The target is the H/ACA RNA-protein complex component Gar1 from Methanobrevibacter.

Target sequence: MSMNYLGTVLHISNSGKLIARSNTTPPSGAFIYNNDKNKVGKIANVFGPTKKPFIAINLFKSVDKNSFLSADDLYVSLNSQKRKRRGQHGKKKKKKN

Starting antibody Fv, numbered sequentially along each of its heavy (H:) and light (L:) chains: VH: QVQLQQSGAELVKPGASVKLSCKASGYNFTDYVLYWVKQRPGQGLEWIGEIIPSSGEANFNEKFKSKATLTVDKSSSTAYMQLSSLTSEDSAVYYCTRYRKSHYWGQGTLVTVSA VL: DIQMTQSPASLSVSVGETVTITCRASENIGQALAWYQQKQGKSPQLLVYAAELLADGVPSRFSGSGSGTQYSLKINSLQSEDFGSYYCQHYYSLPFTFGGGTKLEIK

The two are predicted to dock like this:
Amino acid sequence: MSMNYLGTVLHISNSGKLIARSNTTPPSGAFIYNNDKNKVGKIANVFGPTKKPFIAINLFKSVDKNSFLSADDLYVSLNSQKRKRRGQHGKKKKKKN
Amino acid sequence: QVQLQQSGAELVKPGASVKLSCKASGYNFTDYVLYWVKQRPGQGLEWIGEIIPSSGEANFNEKFKSKATLTVDKSSSTAYMQLSSLTSEDSAVYYCTRYRKSHYWGQGTLVTVSA
Amino acid sequence: DIQMTQSPASLSVSVGETVTITCRASENIGQALAWYQQKQGKSPQLLVYAAELLADGVPSRFSGSGSGTQYSLKINSLQSEDFGSYYCQHYYSLPFTFGGGTKLEIK
Repeated sequence: MSMNYLGTVLHISNSGKLIARSNTTPPSGAFIYNNDKNKVGKIANVFGPTKKPFIAINLFKSVDKNSFLSADDLYVSLNSQKRKRRGQHGKKKKKKN
Repeated sequence: QVQLQQSGAELVKPGASVKLSCKASGYNFTDYVLYWVKQRPGQGLEWIGEIIPSSGEANFNEKFKSKATLTVDKSSSTAYMQLSSLTSEDSAVYYCTRYRKSHYWGQGTLVTVSA
Repeated sequence: DIQMTQSPASLSVSVGETVTITCRASENIGQALAWYQQKQGKSPQLLVYAAELLADGVPSRFSGSGSGTQYSLKINSLQSEDFGSYYCQHYYSLPFTFGGGTKLEIK
């Protein structure tokens, strides 16, 4: 599995998203993993400064949002770039049944 | 409090194998990845590999892939590293360490390979 | 594999001096960098993570900095307990390689 370091956890937002700080801009819709190699969610939004963005992550319902501590490490899957490029080219893929 | 208690020093012959242990306490063993580090006398640190206790999956530095085998026993909260086909180059202190913001290191296990 | 080039390999200094140790990564590691201190005969101990965050209990005379491929550890006003070896390590992608180390000795 190909993964790169994303950044560190800041907190859980009021809407229940995991907020992280990164030094790189990850691909939209990429899957996010904790250091235990467990898939925890998908990138919902990337905002803030281009060189040090904030990353909002939609956690899967099976993931306990209270298990995250400030400064916990997060990783991003490289394989999602191939899928994201096809989705970005064709249409907005946030809509699903 | 968190502790990683490693097994005692080993004196072994070339060509043999040795199995080192790292017993964890003070935390939920399956919540954290453990990794192993080699340090030869007077030398720096080398990352050997990691093990994910919840699944038993291991990932290795390619340099050590044929040398080391990593396992866990969840019921005893113990990680193991087996080193095979020992040579003098394997004489070193081996550390286990728990990753994630509060890094904890075992005390190290000295392995001496001597004819 | 990402290679970590650490310098200097050794440094002879006096108590009260300020030192800087550097690590260069062979590619951008996004501040996924840790610094460790190892005293003679002891296990390594974490000093800095995420390139610039001090681990719990580490004195403020230690500081980390850097981004991209260039990183530094600075020790202000060295104390007698600071002598030993220092290592950087990246954790951007597997394998998580170490720098070659810096031995800090009393002049």

All structures and binding outcomes here are computed predictions, not measurements.

## Variant 1: L:F96L

Problem: Is L:F96L, in CDR-L3, a predicted improvement over the starting sequence?

Solution: No, it's on par. L:F96 only grazes target Y75, and leucine makes no lasting contact. Elsewhere, H:S54 gains a hydrogen bond to target D36, while H:Y99, H:R100 and L:Y91 lose contacts with target N35, D36 and Y75, respectively. The starting design remains the parent sequence.

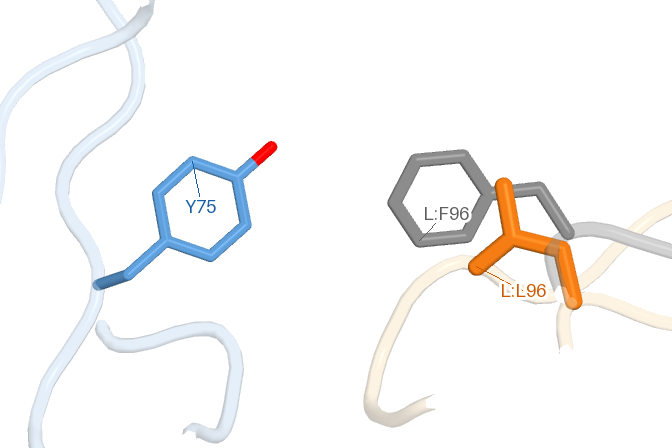
L:F96L near target Y75, with the old side chain gray, the new one orange and target residues blue. These views use one predicted model apiece and draw its polar contacts as dashes; the text follows the consensus of the predictions, so the two can differ.

## Variant 2: L:Y92D

Problem: With L:Y92D, in CDR-L3, is the antibody predicted to become less sticky toward Gar1?

Solution: Yes, less sticky. L:Y92 packs against target N4 and Y5, hydrogen-bonds to N4 and pairs backbone to backbone with Y5. The variant cannot be placed reliably, but a short, charged aspartate probably replaces the ring's packing poorly. The mutation is dropped.

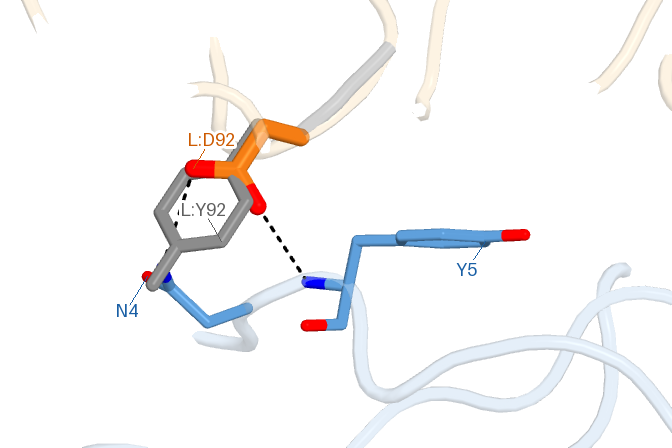
L:Y92D beside target N4 and Y5.

## Variant 3: L:Y49W, L:Y92W, L:S93V

Problem: Do L:Y49W, L:Y92W and L:S93V together weaken or strengthen predicted binding?

Solution: They weaken it. Framework residue L:Y49 brushes target A71, L:Y92 grips target N4 and Y5, and neighboring L:S93 skims target M3 and N4. Added bulk may crowd these sites, but the variant's pose is uncertain and no single mutation can be blamed. None is kept.

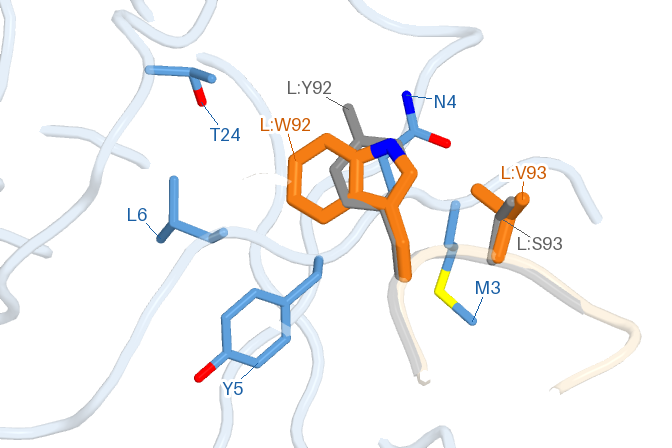
L:Y92W and L:S93V overlaid on the parent pose, with target M3, N4, Y5, L6 and T24.

## Variant 4: H:I52R, L:S93I

Problem: Claim: the H:I52R, L:S93I variant and the parent sequence are predicted to bind about equally. True or false?

Solution: False; the variant is predicted to bind worse. H:I52, in CDR-H2, packs against target K37, so arginine could bring like charges together. Isoleucine at L:93 adds greasy bulk near target M3 and N4. With no dependable pose, either explanation is tentative. Both mutations are discarded.

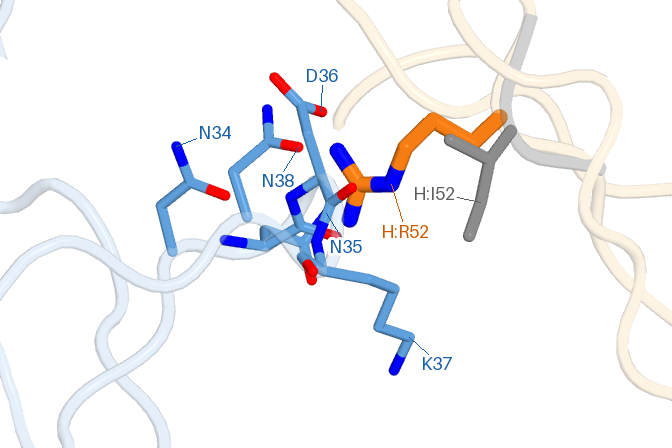
H:I52R overlaid on the parent pose, with target N34 through N38.

## Variant 5: H:Y32H

Problem: Might H:Y32H, in CDR-H1, be expected to bind more poorly?

Solution: No; it should bind better. Both rings touch target D36 only lightly, the pose moves, and H:R100 loses its salt bridge to D36. Histidine is a plausible polar partner for aspartate, but these contacts do not explain the gain. H:Y32H joins the parent sequence.

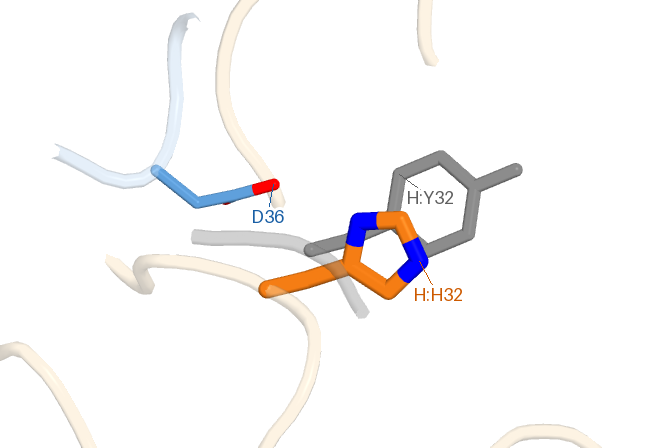
H:Y32H beside target D36.

## Variant 6: H:Y99M

Problem: Does H:Y99M, in CDR-H3, improve on the parent sequence's predicted binding?

Solution: No, it's about level. Tyrosine rests against target N35, whereas methionine finds no stable partner as the antibody repositions. The aromatic ring therefore seems dispensable. The parent sequence is unchanged.

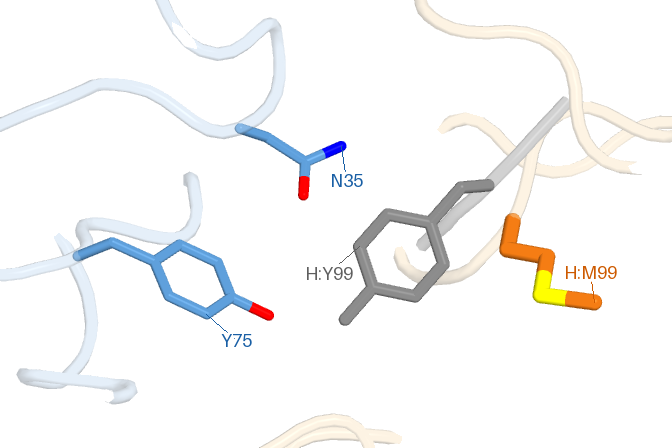
H:Y99M near target N35 and Y75.

## Variant 7: H:K101R

Problem: Does H:K101R, in CDR-H3, make the modeled antibody less sticky?

Solution: No, it is predicted to be stickier. Lysine forms a salt bridge with target D72 and a hydrogen bond to the target S70 backbone. In a shifted pose, arginine merely brushes target S70 and A71. The positive charge is preserved, but the contacts leave the improvement unexplained. H:K101R is carried forward.

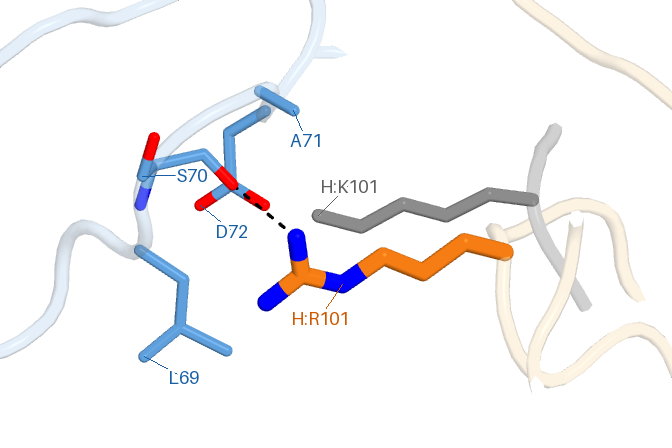
H:K101R with target L69, S70, A71 and D72.

## Variant 8: H:R100H

Problem: Is H:R100H, in CDR-H3, predicted to weaken or strengthen binding?

Solution: To weaken it. Arginine here only grazes target N35, while histidine packs against target D73 and hydrogen-bonds to it. The contacts do not account for the decline, a reminder that a new hydrogen bond guarantees nothing. H:R100 stays.

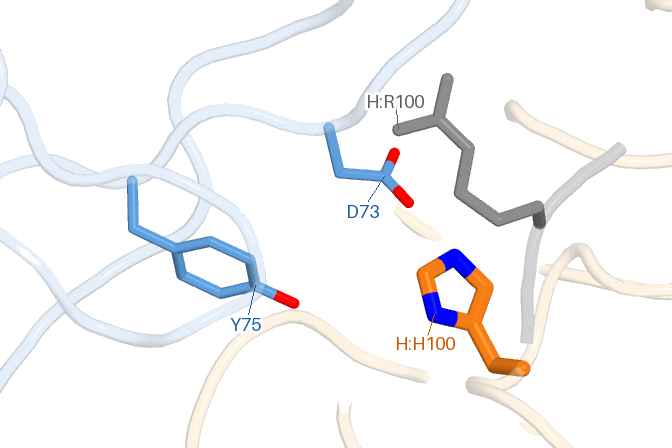
H:R100H near target D73 and Y75, with the parent overlaid on the variant's pose.

## Variant 9: H:S55D

Problem: Claim: H:S55D, in CDR-H2, leaves predicted binding about the same. True or false?

Solution: False; predicted binding is far worse. Neither residue has a persistent target contact, yet the pose changes. The added negative charge may act indirectly, though nothing in the contacts establishes a cause. Serine is retained.

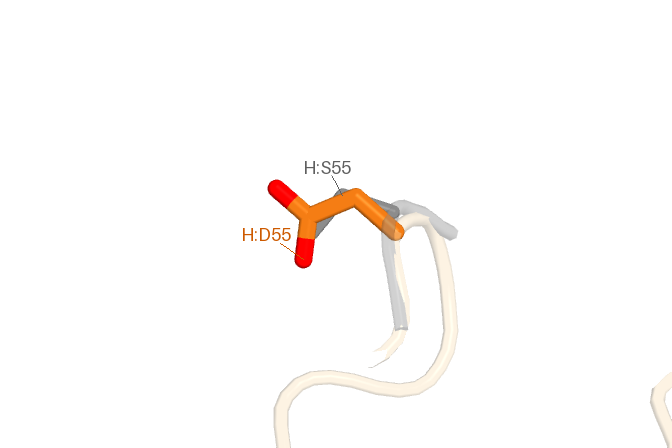
H:S55D, with no target residue close enough to draw.

## Variant 10: H:Y99S

Problem: Might H:Y99S be expected to bind more poorly than the parent sequence?

Solution: Yes, poorer binding is expected. Tyrosine's packing against target N35 gives way to faint contact with target N35 and D36. Since methionine is tolerated, serine may simply be too small for this CDR-H3 position. The mutation is dropped.

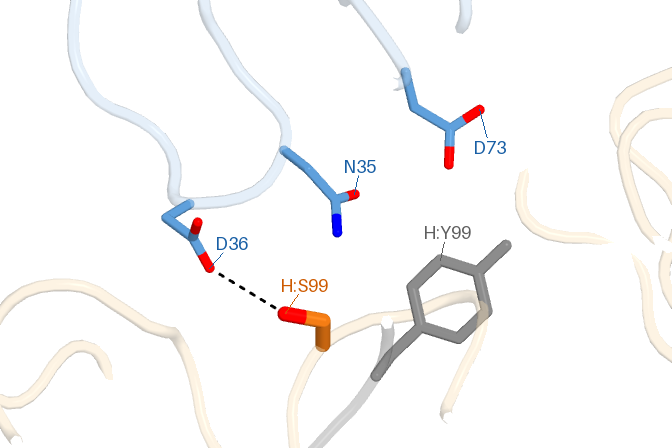
H:Y99S with target N35, D36 and D73.

## Variant 11: H:Y99R, L:Q31G, L:A32G

Problem: Is the combination of H:Y99R, L:Q31G and L:A32G a predicted improvement?

Solution: Yes, an improvement. Where tyrosine just packs against target N35, H:R99 hydrogen-bonds to N35 through both backbone and side chain, hydrogen-bonds to target Y75 and forms a salt bridge with target D73. A long, positive hydrogen-bond donor appears well suited to this polar, acidic patch.

In CDR-L1, the glycines give up L:Q31's hydrogen bond and packing with target N23 and L:A32's packing with target Y5, leaving only light contact. L:E52 gains a salt bridge to target K52. The mutations' separate contributions are unknown, and all enter the parent sequence.

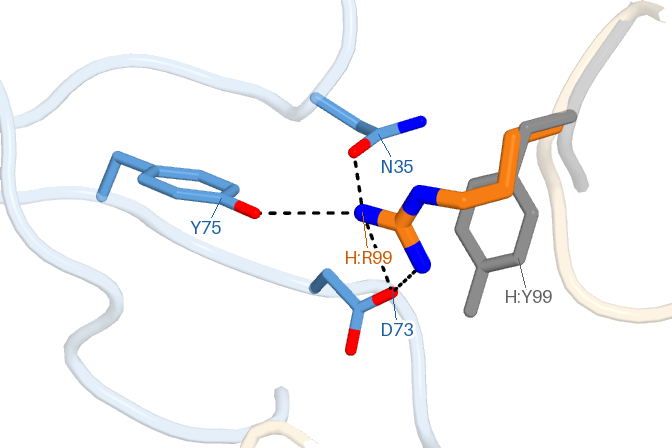
H:Y99R with target N35, D73 and Y75.

## Variant 12: H:R100G, L:F96W

Problem: With H:R100G and L:F96W, does predicted stickiness fall?

Solution: No, it stays about equal. H:R100 now forms salt bridges with target D36 and D72, whereas glycine only skims target N35. Tryptophan at L:96 grazes target Y75, as phenylalanine does. H:E50 gains packing against target K37, and L:Y91 loses its backbone hydrogen bond to Y75. Either the arginine's bridges matter little or other changes offset their loss. Neither mutation is adopted.

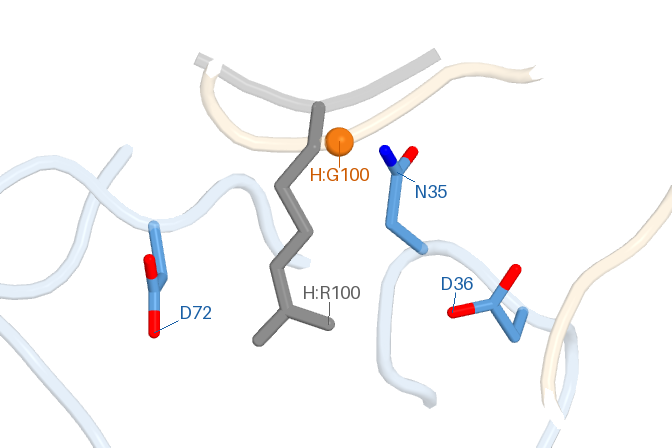
H:R100G near target N35, D36 and D72.

## Variant 13: H:Y35L, L:Y92E, L:L94H

Problem: Do H:Y35L, L:Y92E and L:L94H weaken or strengthen modeled binding?

Solution: They weaken it greatly. Glutamate at L:92 keeps the contacts with target N4 and the backbone pairing with target Y5, but loses the packing against Y5. H:35, in CDR-H1, has no steady target contact either way, and L:94, in CDR-L3, still just brushes target K37. H:H32 also loses a hydrogen bond it now makes to target D36. The lost packing fits the L:Y92D result, although any of these mutations could contribute. All are discarded.

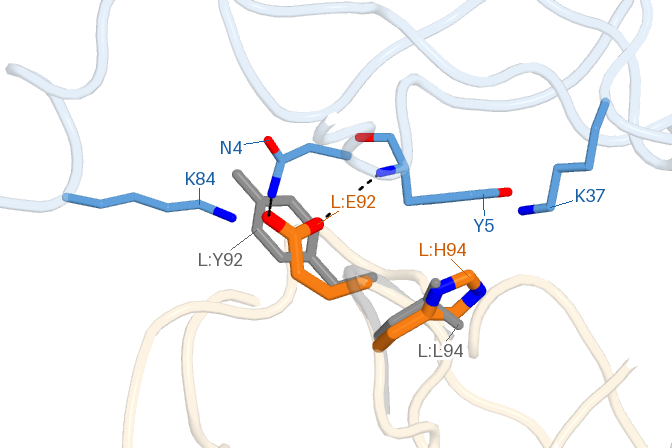
L:Y92E and L:L94H with target N4, Y5, K37 and K84.

## Variant 14: L:G32Q

Problem: Claim: L:G32Q and the parent sequence should bind about equally. True or false?

Solution: False; the variant should bind far worse. This CDR-L1 glycine lightly touches target Y5, and the earlier alanine packs against it. Glutamine may be too large for the gap, though the variant yields no trustworthy pose to confirm that. Glycine stays.

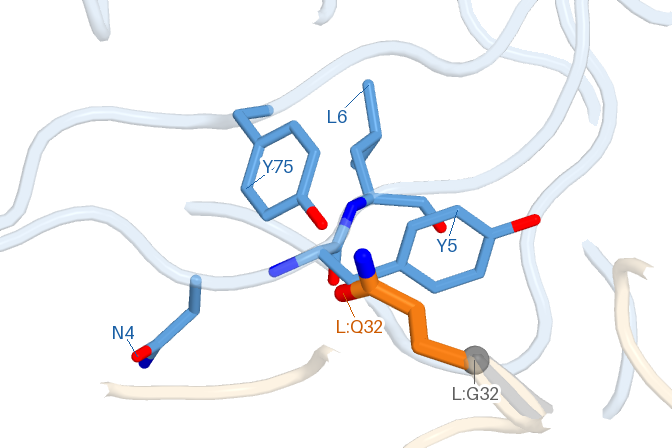
L:G32Q overlaid on the parent pose, with target N4, Y5, L6 and Y75.

## Variant 15: H:S102K, L:S93N

Problem: Might the H:S102K, L:S93N variant be expected to bind more poorly?

Solution: No; it should bind better. H:102, in CDR-H3, has no lasting target contact before or after, and asparagine at L:93 skims target M3 and N4 just as serine does. Extra positive charge might complement the acidic patch facing CDR-H3, but the contacts neither explain the gain nor single out a mutation. Both are kept.

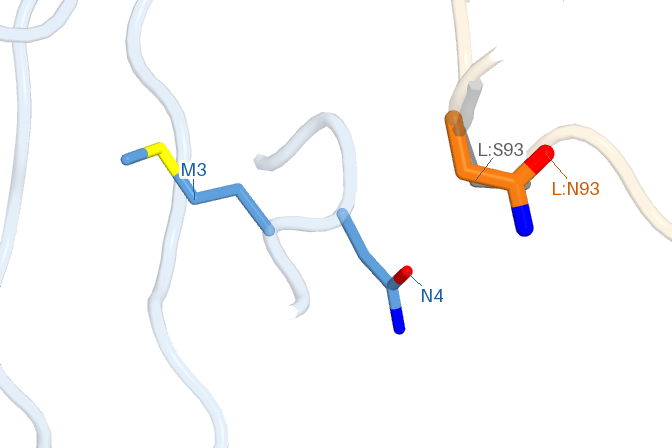
L:S93N beside target M3 and N4.

## Variant 16: H:R101H, L:Y92I

Problem: Is H:R101H with L:Y92I a predicted improvement over the parent sequence?

Solution: No, it's a step backward. H:R101 by now hydrogen-bonds to the target S67 backbone, packs against target L69 and forms a salt bridge with target D72. Histidine keeps the L69 packing but misses S67, and meets D72 through packing and a hydrogen bond instead. Isoleucine at L:92 preserves the packing and backbone pairing but loses the hydrogen bond to target N4.

H:Y35 and L:N93 gain hydrogen bonds to target N35 and N4, respectively, while H:H32 loses its bond to target D36 and H:R99 its side-chain bonds to target N35 and Y75. A disrupted polar network is a plausible cause, attributable to neither mutation alone. Both are dropped.

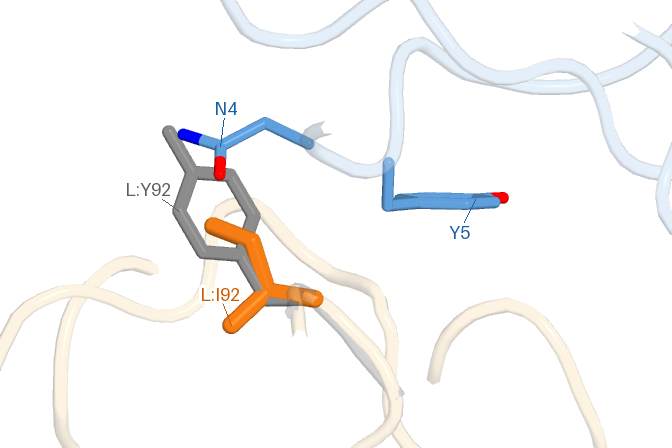
L:Y92I beside target N4 and Y5.

## What Gar1 wants from a binder

The best design is variant 15: VH: QVQLQQSGAELVKPGASVKLSCKASGYNFTDHVLYWVKQRPGQGLEWIGEIIPSSGEANFNEKFKSKATLTVDKSSSTAYMQLSSLTSEDSAVYYCTRRRRKHYWGQGTLVTVSA VL: DIQMTQSPASLSVSVGETVTITCRASENIGGGLAWYQQKQGKSPQLLVYAAELLADGVPSRFSGSGSGTQYSLKINSLQSEDFGSYYCQHYYNLPFTFGGGTKLEIK

It carries H:Y32H, H:Y99R, H:K101R, H:S102K, L:Q31G, L:A32G and L:S93N. Its predicted binding is far better than the starting design's, and its interface is modeled with confidence.

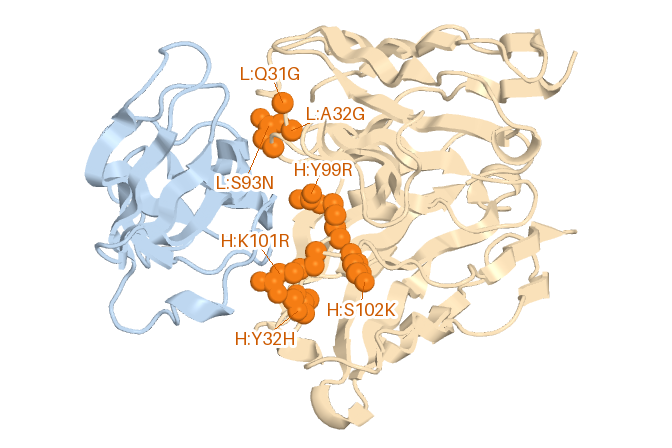
The final complex, with the target pale blue, the antibody pale orange and mutated side chains as orange spheres.

The predictions favor long, positive side chains in CDR-H3: H:R99 for target N35, D73 and Y75, and H:R101 for target S67, L69 and D72. H:R100 bridges target D36 and D72 but appears less essential. Around the target's D36–K37 loop, they favor a hydrogen-bonding histidine at H:32, nonpolar packing from H:V33 and H:I52, and acidic H:E50 opposite K37.

On the light chain, they favor tyrosine at L:92, which combines packing and hydrogen bonding along target N4 and Y5, with a tiny residue at L:32 and a small polar one at L:93. L:Y91 supports this patch at target Y5 and Y75, while L:G30, L:Y49 and L:E52 meet target N23, A71 and K52, respectively.

The predictions disfavor aspartate at H:55 or L:92, glutamine at L:32, serine at H:99 and histidine at H:100. More tentatively, since these changes appear only in combinations, they also disfavor other replacements for L:Y92, arginine at H:52, histidine at H:101 and branched nonpolar residues at L:93.